The target is the anti-sigma factor antagonist from Chlamydia.

Target sequence: MEWIAREYKNIFIVSLKGDMDAVTVPALEEFLTKSIAKGRVNVLLNMEKVFYMSSAGLRTLLSLAKLTQNHNGKLCICCLRDEVADIIRIAGLDKVITIRKAEQESFSDF

Starting binder: SRPLTLAELIEIIEFFAEKFGFSADSLEILIKAIKDFYAGREGDAVEKVKELVEKLNRPQLEILLSVAEYFVKISGSPPAYEMERIVKDKLAQ

All structures and outcomes here are computed predictions, and none has been tested at the bench.

## Step 1: K73Y

For the K73Y variant, the predicted strength of binding shrinks sharply. In the starting design, K73 on the binder's helix 4 lies against target D86 and forms a salt bridge with it. Tyrosine has no positive charge to offer, which may explain the loss, but the variant cannot be placed reliably enough to read its contacts. The starting design remains the running best.

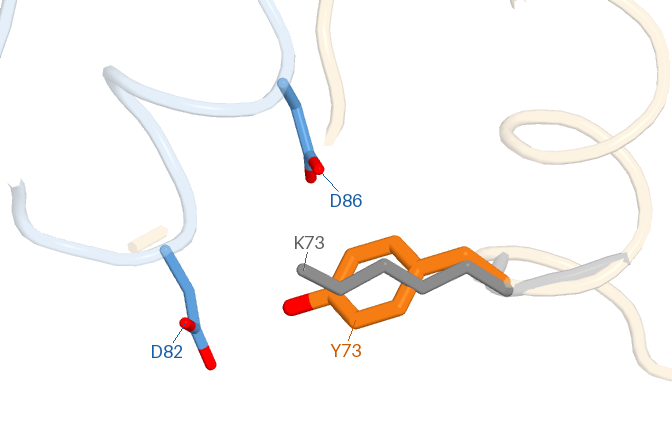
K73Y near target D82 and D86, with the variant laid onto the earlier design's pose, the old side chain in gray, the new one in orange and target residues in blue. Only one of the repeated predictions is pictured each time, with dashes for its possible hydrogen bonds; the discussion ignores those that don't recur across predictions.

## Step 2: E11D and F20Y

With E11D and F20Y, both on helix 1, predicted binding improves greatly. Binder E11 already hydrogen-bonds to target S55, and the shorter aspartate keeps that bond while also engaging the serine's backbone. Binder F20 rests on target G92, whereas the tyrosine only grazes A91 and G92.

The neighbours adjust too. Binder I12 gains target I90, and binder F15 gains S55 and L58, while binder E8 loses its hydrogen bond to target Y52 and binder F16 leaves L58 and L93. This step alone cannot divide the credit, and both swaps enter the running best.

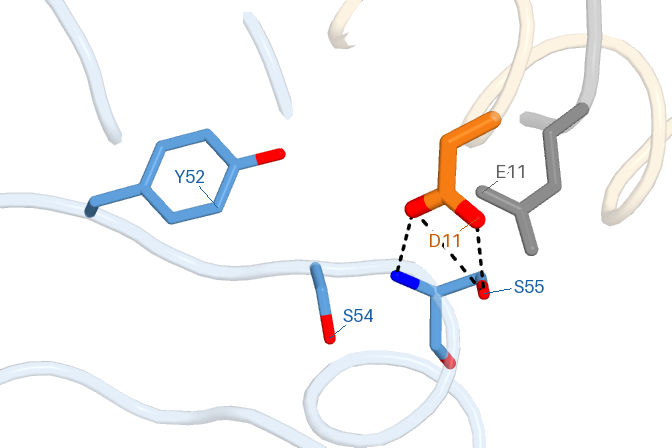
E11D beside target Y52, S54 and S55.

## Step 3: L4F

Upon L4F, the complex is predicted to form less readily. L4, in the loop before the binder's helix 1, sits against target I87. Phenylalanine reaches target D86 and I90 as well, but binder I12, F15 and K73 lose their packing against target L58, L93 and D86, respectively. The larger ring seems to buy local contact at the expense of the overall fit, so leucine stays.

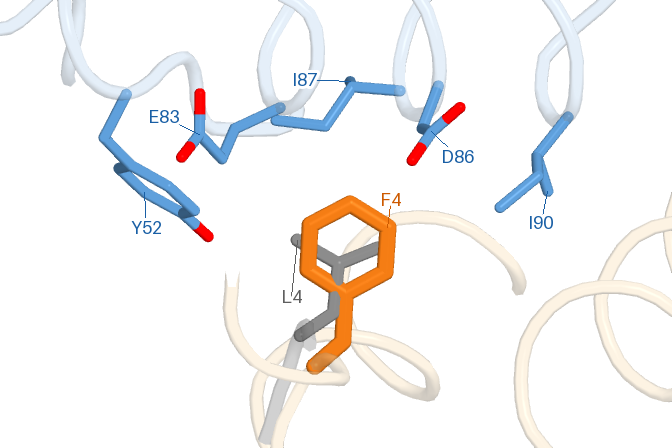
L4F among target Y52, E83, D86, I87 and I90.

## Step 4: F15V

Carrying F15V, the binder has a far weaker modelled interaction with the target than the running best does. From helix 1, F15 spreads across target S55, L58, R59, L62, A91 and L93. Valine keeps only S55 and R59, and binder E8 also comes off target Y52. Valine is probably too short to reach the hydrophobic floor of this site, and the swap is dropped.

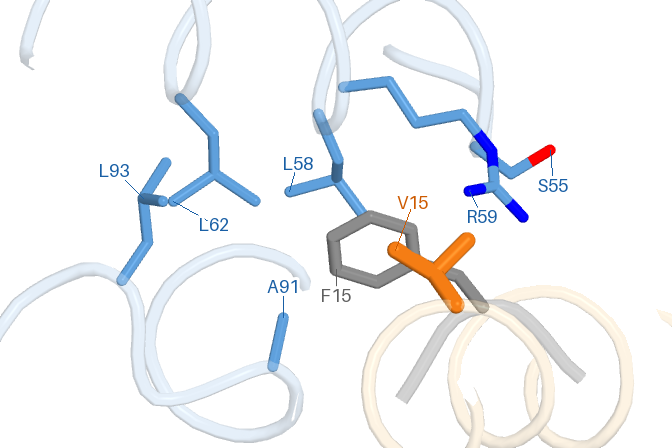
F15V with target S55, L58, R59, L62, A91 and L93.

## Step 5: F15I

The binder with F15I is a much weaker predicted hit than the running best. Like valine, isoleucine reaches only target S55 and R59. Binder F16 picks up target L62, but binder L4 leaves I87, binder E8 leaves Y52, and binder D11 loses its bond to the S55 backbone. A slightly longer branched chain is apparently no substitute for the ring, and F15 stays.

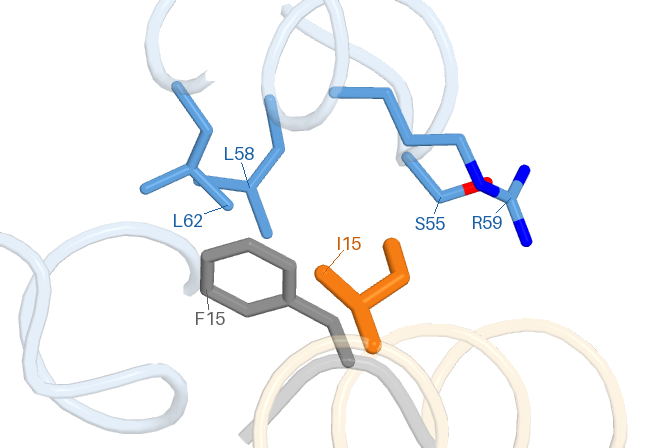
F15I near target S55, L58, R59 and L62, with the old binder laid onto the new pose.

## Step 6: K73H

For the K73H variant, the computed strength of binding falls. Histidine only brushes target D86, without the lysine's packing or salt bridge. It is shorter and mostly uncharged at neutral pH, so, taken with the tyrosine result, this suggests that the aspartate is best met by a long, positive side chain. The running best keeps K73.

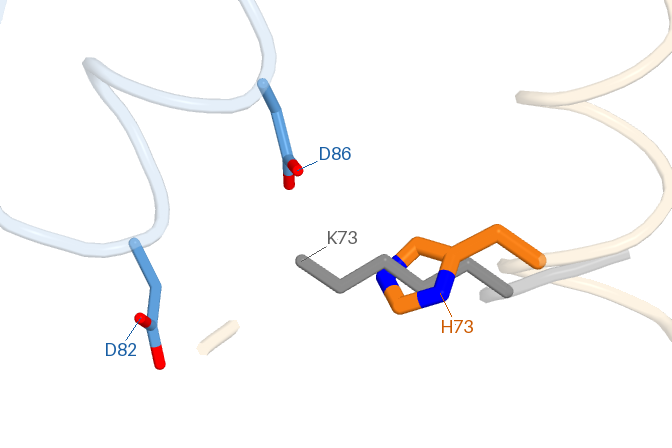
K73H opposite target D82 and D86.

## Step 7: D11Y

With D11Y, predicted binding weakens severely. The swap removes the small carboxylate that hydrogen-bonds to target S55 and its backbone. No dependable pose emerges for the variant, so it is only an inference that a bulky ring fits poorly at such a close approach. D11 is retained.

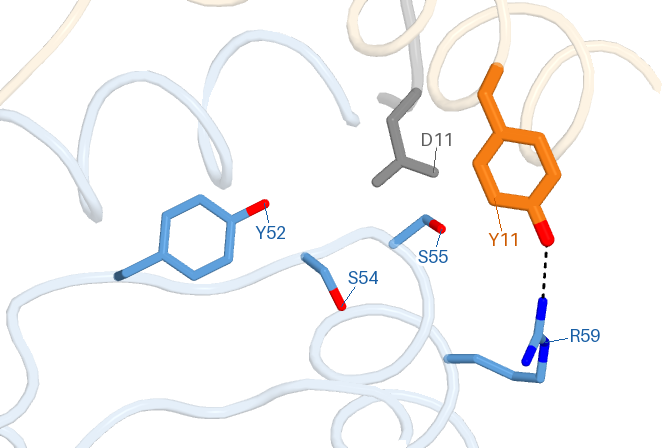
D11Y with target Y52, S54, S55 and R59.

## Step 8: E69N

Upon E69N, the complex is expected to form about as readily as before. E69, on the binder's helix 4, makes a salt bridge with target R89. Asparagine finds no lasting contact, and binder K73 now lies near the like charge of R89. Both changes look unfavourable, so the unchanged outcome suggests that this bridge contributes little overall. The running best keeps E69.

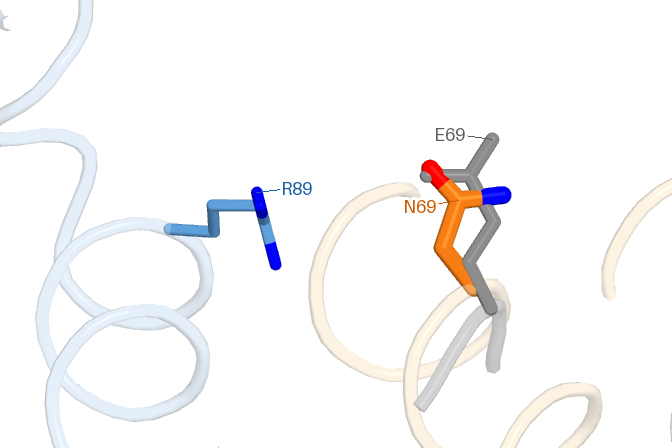
E69N beside target R89.

## Step 9: E18D

Carrying E18D, the binder roughly matches the running best in its predicted interaction with the target. E18 on helix 1 forms a salt bridge with target R59, which the shorter aspartate hardly reaches. Again a charge pair goes at little cost, perhaps because water competes well for both partners. The swap is not carried forward.

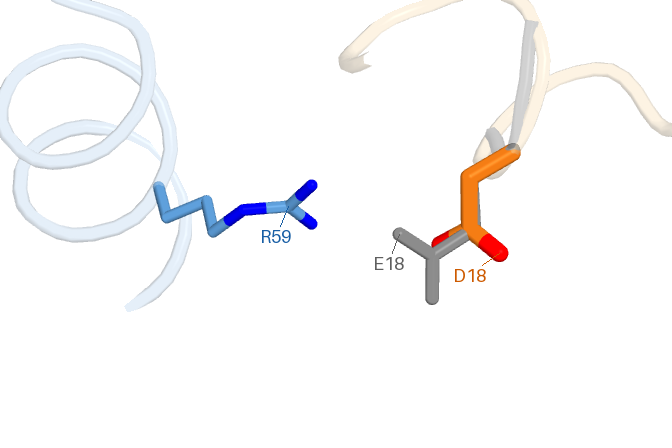
E18D beside target R59.

## Step 10: E8Q and D11P

The binder with E8Q and D11P is predicted to be a far weaker hit than the running best. On helix 1, Q8 leans on target Y52 as the glutamate does, but P11 gives up the hydrogen bonds to target S55. Binder I12 also loses target A91, and binder S66 loses its bond to the backbone of target I90. Proline, which lacks a carboxylate and tends to disturb helices, is the likelier cause, though neither swap is tested alone. Both are dropped.

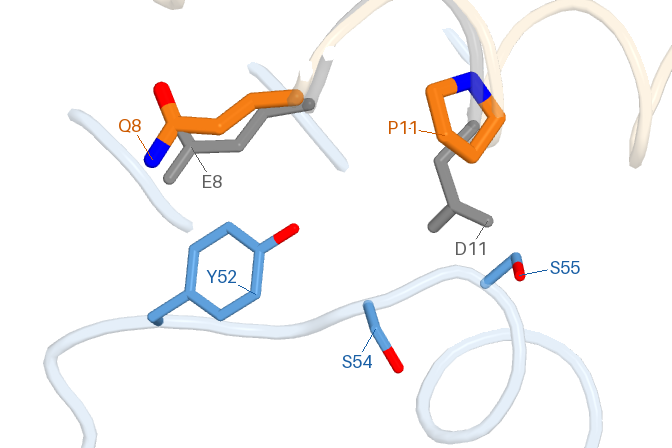
D11P and E8Q near target Y52, S54 and S55.

## Step 11: K19L

For the K19L variant, the predicted strength of binding grows substantially. Old and new side chains both rest on target L62 from helix 1, so the contacts alone do not explain the gain. Plausibly, leucine gives L62 a fully hydrophobic partner and avoids the cost of partly burying a charge. In the starting design, the lysine also sits near the like charge of target K66. L19 joins the running best.

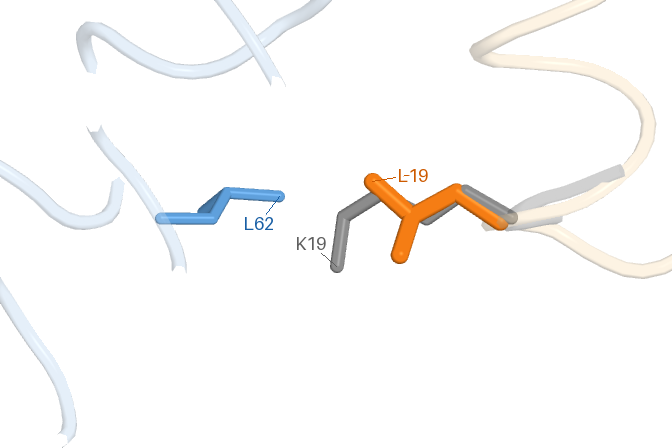
K19L against target L62.

## Step 12: I12E

With I12E, modelled binding weakens drastically. I12 points from the binder's helix 1 into a hydrophobic patch formed by target L58, I87, I90 and A91. The variant's placement is too uncertain to interpret, but a carboxylate here would presumably have to shed water with no opposite charge to compensate. I12 stays.

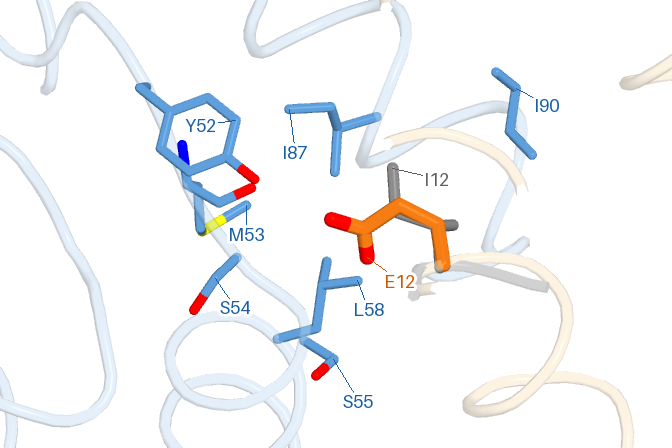
I12E with surrounding target residues, including S55, L58, I87 and I90.

## Step 13: I12T

Upon I12T, the complex is predicted to form much less readily. Threonine still meets target I90 and A91 but loses L58 and I87. It is uncharged and branches as isoleucine does, so avoiding a charge is not enough, and the site seems to need hydrophobic bulk. The running best is unchanged.

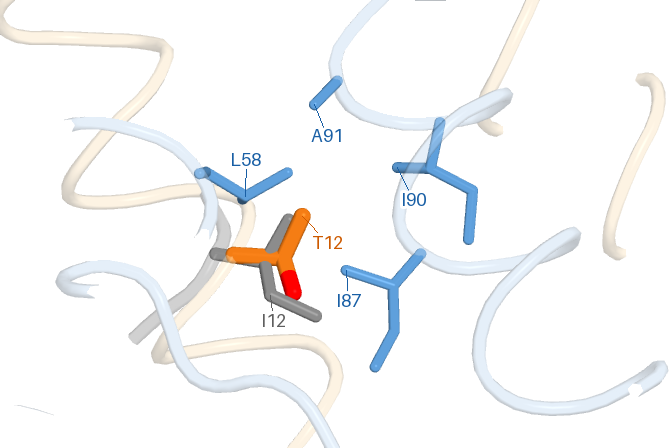
I12T among target L58, I87, I90 and A91.

## Step 14: F15L

Carrying F15L, the binder is expected to hold the target far more weakly than the running best does. Leucine retains target S55, L58 and R59 but misses L62, A91 and L93. Binder I12 also slips off target I90, and binder L19 off target L62. Since leucine suits helices well, the shortcoming it shares with valine and isoleucine is probably one of reach and shape. F15 is kept.

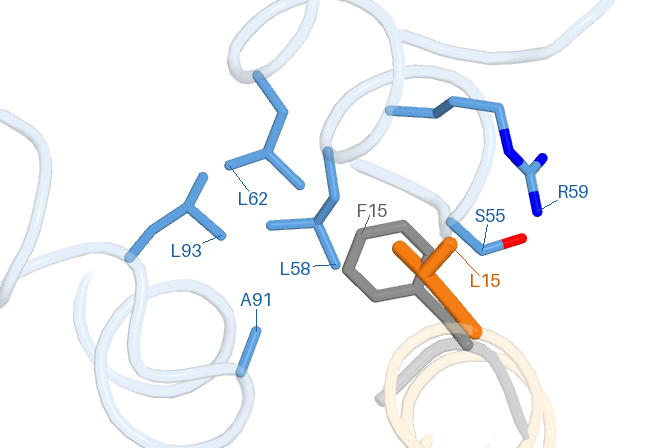
F15L with target S55, L58, R59, L62, A91 and L93.

## Step 15: D11E

The binder with D11E is a much weaker computed hit than the running best. Restoring glutamate preserves a hydrogen bond to target S55 but loses the bond to its backbone, and binder I12 comes away from target L58. Because binder Y20 stays in place, this isolates position 11 as step 2 could not. The charge is the same, so aspartate's advantage probably lies in its length, and D11 remains.

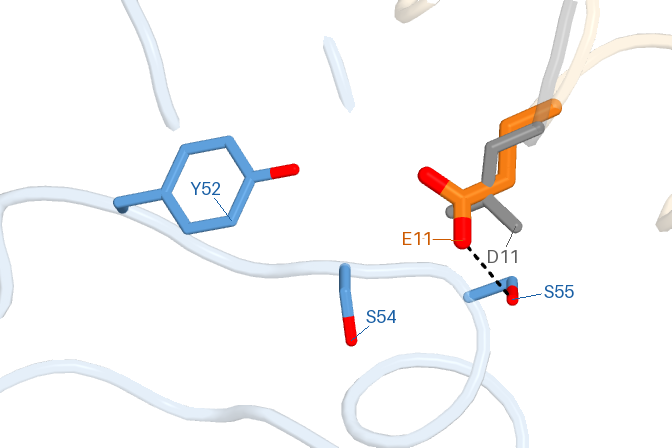
D11E beside target Y52, S54 and S55.

## Step 16: L4I and F16Y

For the variant with L4I and F16Y, predicted binding strength drops steeply. Binder I4 keeps target I87 and adds D86. On helix 1, Y16 lies against target I90 and A91 as F16 does, and also hydrogen-bonds to their backbone. Meanwhile, binder S66 shifts its hydrogen bond from the backbone of target I90 to that of R89, and binder I12 loses I90. The new bonds may come at the price of poorer seating, but neither swap can be blamed alone, and neither is kept.

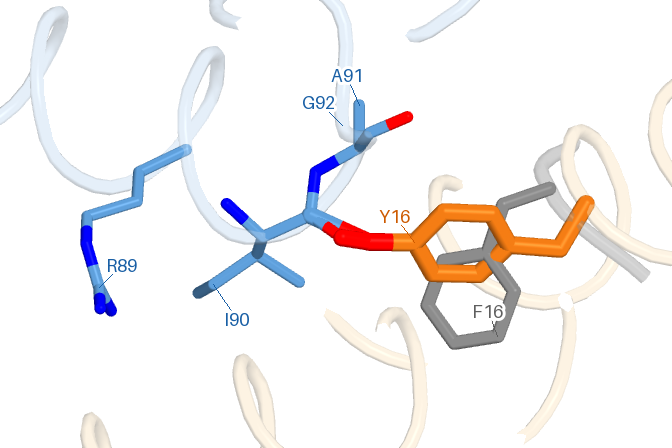
F16Y near target R89, I90, A91 and G92.

## Step 17: F16A

With F16A, predicted binding improves. Alanine touches only target A91, giving up I90, but binder I13 now reaches I90, binder D11 settles against target S55, and binder Y20 hydrogen-bonds to the backbone of target G92. In exchange, binder L19 loses target L62, and binder S66 loses its bond to the I90 backbone. Removing the ring may let helix 1 sit more snugly, and A16 joins the running best.

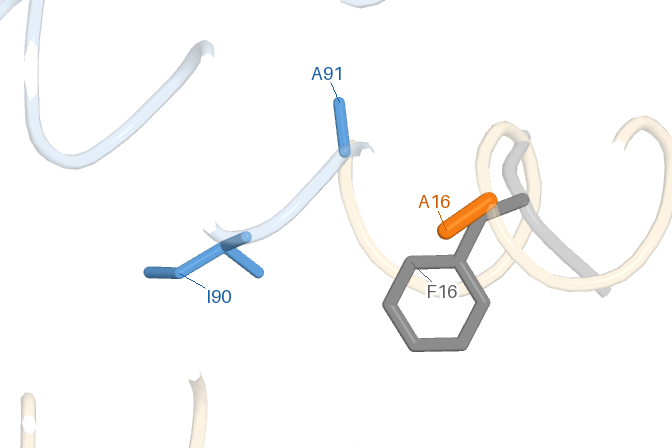
F16A against target I90 and A91.

## What the target wants

The best design overall carries E11D, F16A, K19L and F20Y. It ranks far above the start in predicted binding, and its interface is modelled with confidence.

Final binder: SRPLTLAELIDIIEFAAELYGFSADSLEILIKAIKDFYAGREGDAVEKVKELVEKLNRPQLEILLSVAEYFVKISGSPPAYEMERIVKDKLAQ

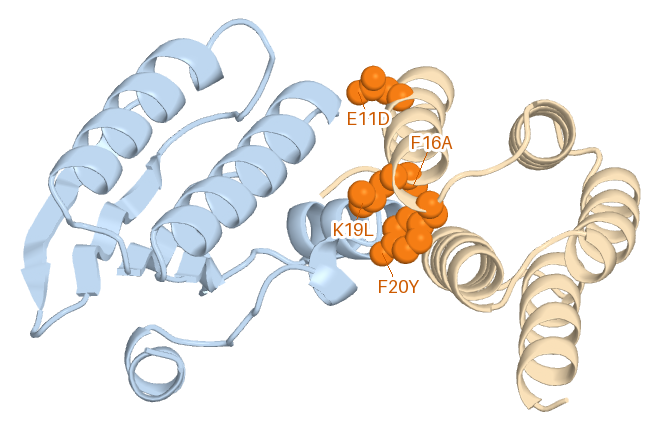
The whole final complex, with the target in pale blue, the binder in pale orange and the side chains that differ from the start as orange spheres.

The predictions favour a binder whose helix 1 covers the hydrophobic surface formed by target L58, I87, I90, A91 and L93. Isoleucine at binder position 12 and phenylalanine at 15 are central, with L4, L9 and I13 packing alongside. Aspartate at 11 supplies the polar anchor on target S55 and its backbone. Alanine is preferred to phenylalanine at 16, and leucine to lysine at 19, although the leucine's contact with target L62 does not survive in the final model. Binder Y20 bonds to the backbone of target G92, but its own contribution is untested.

On helix 4, the predictions favour lysine at 73, paired with target D86, while binder S66 and Y70 help cover target I90. The salt bridges from binder E18 and E69 each appear dispensable.

The swaps to avoid are polar or charged residues at binder position 12, smaller aliphatic ones at 15, longer or bulkier ones at 11 (and probably proline), and neutral rings at 73. Extra contacts are no guarantee of better predicted binding, as phenylalanine at 4 shows: added bulk seems a poor trade when it disturbs the packing of I12 and F15.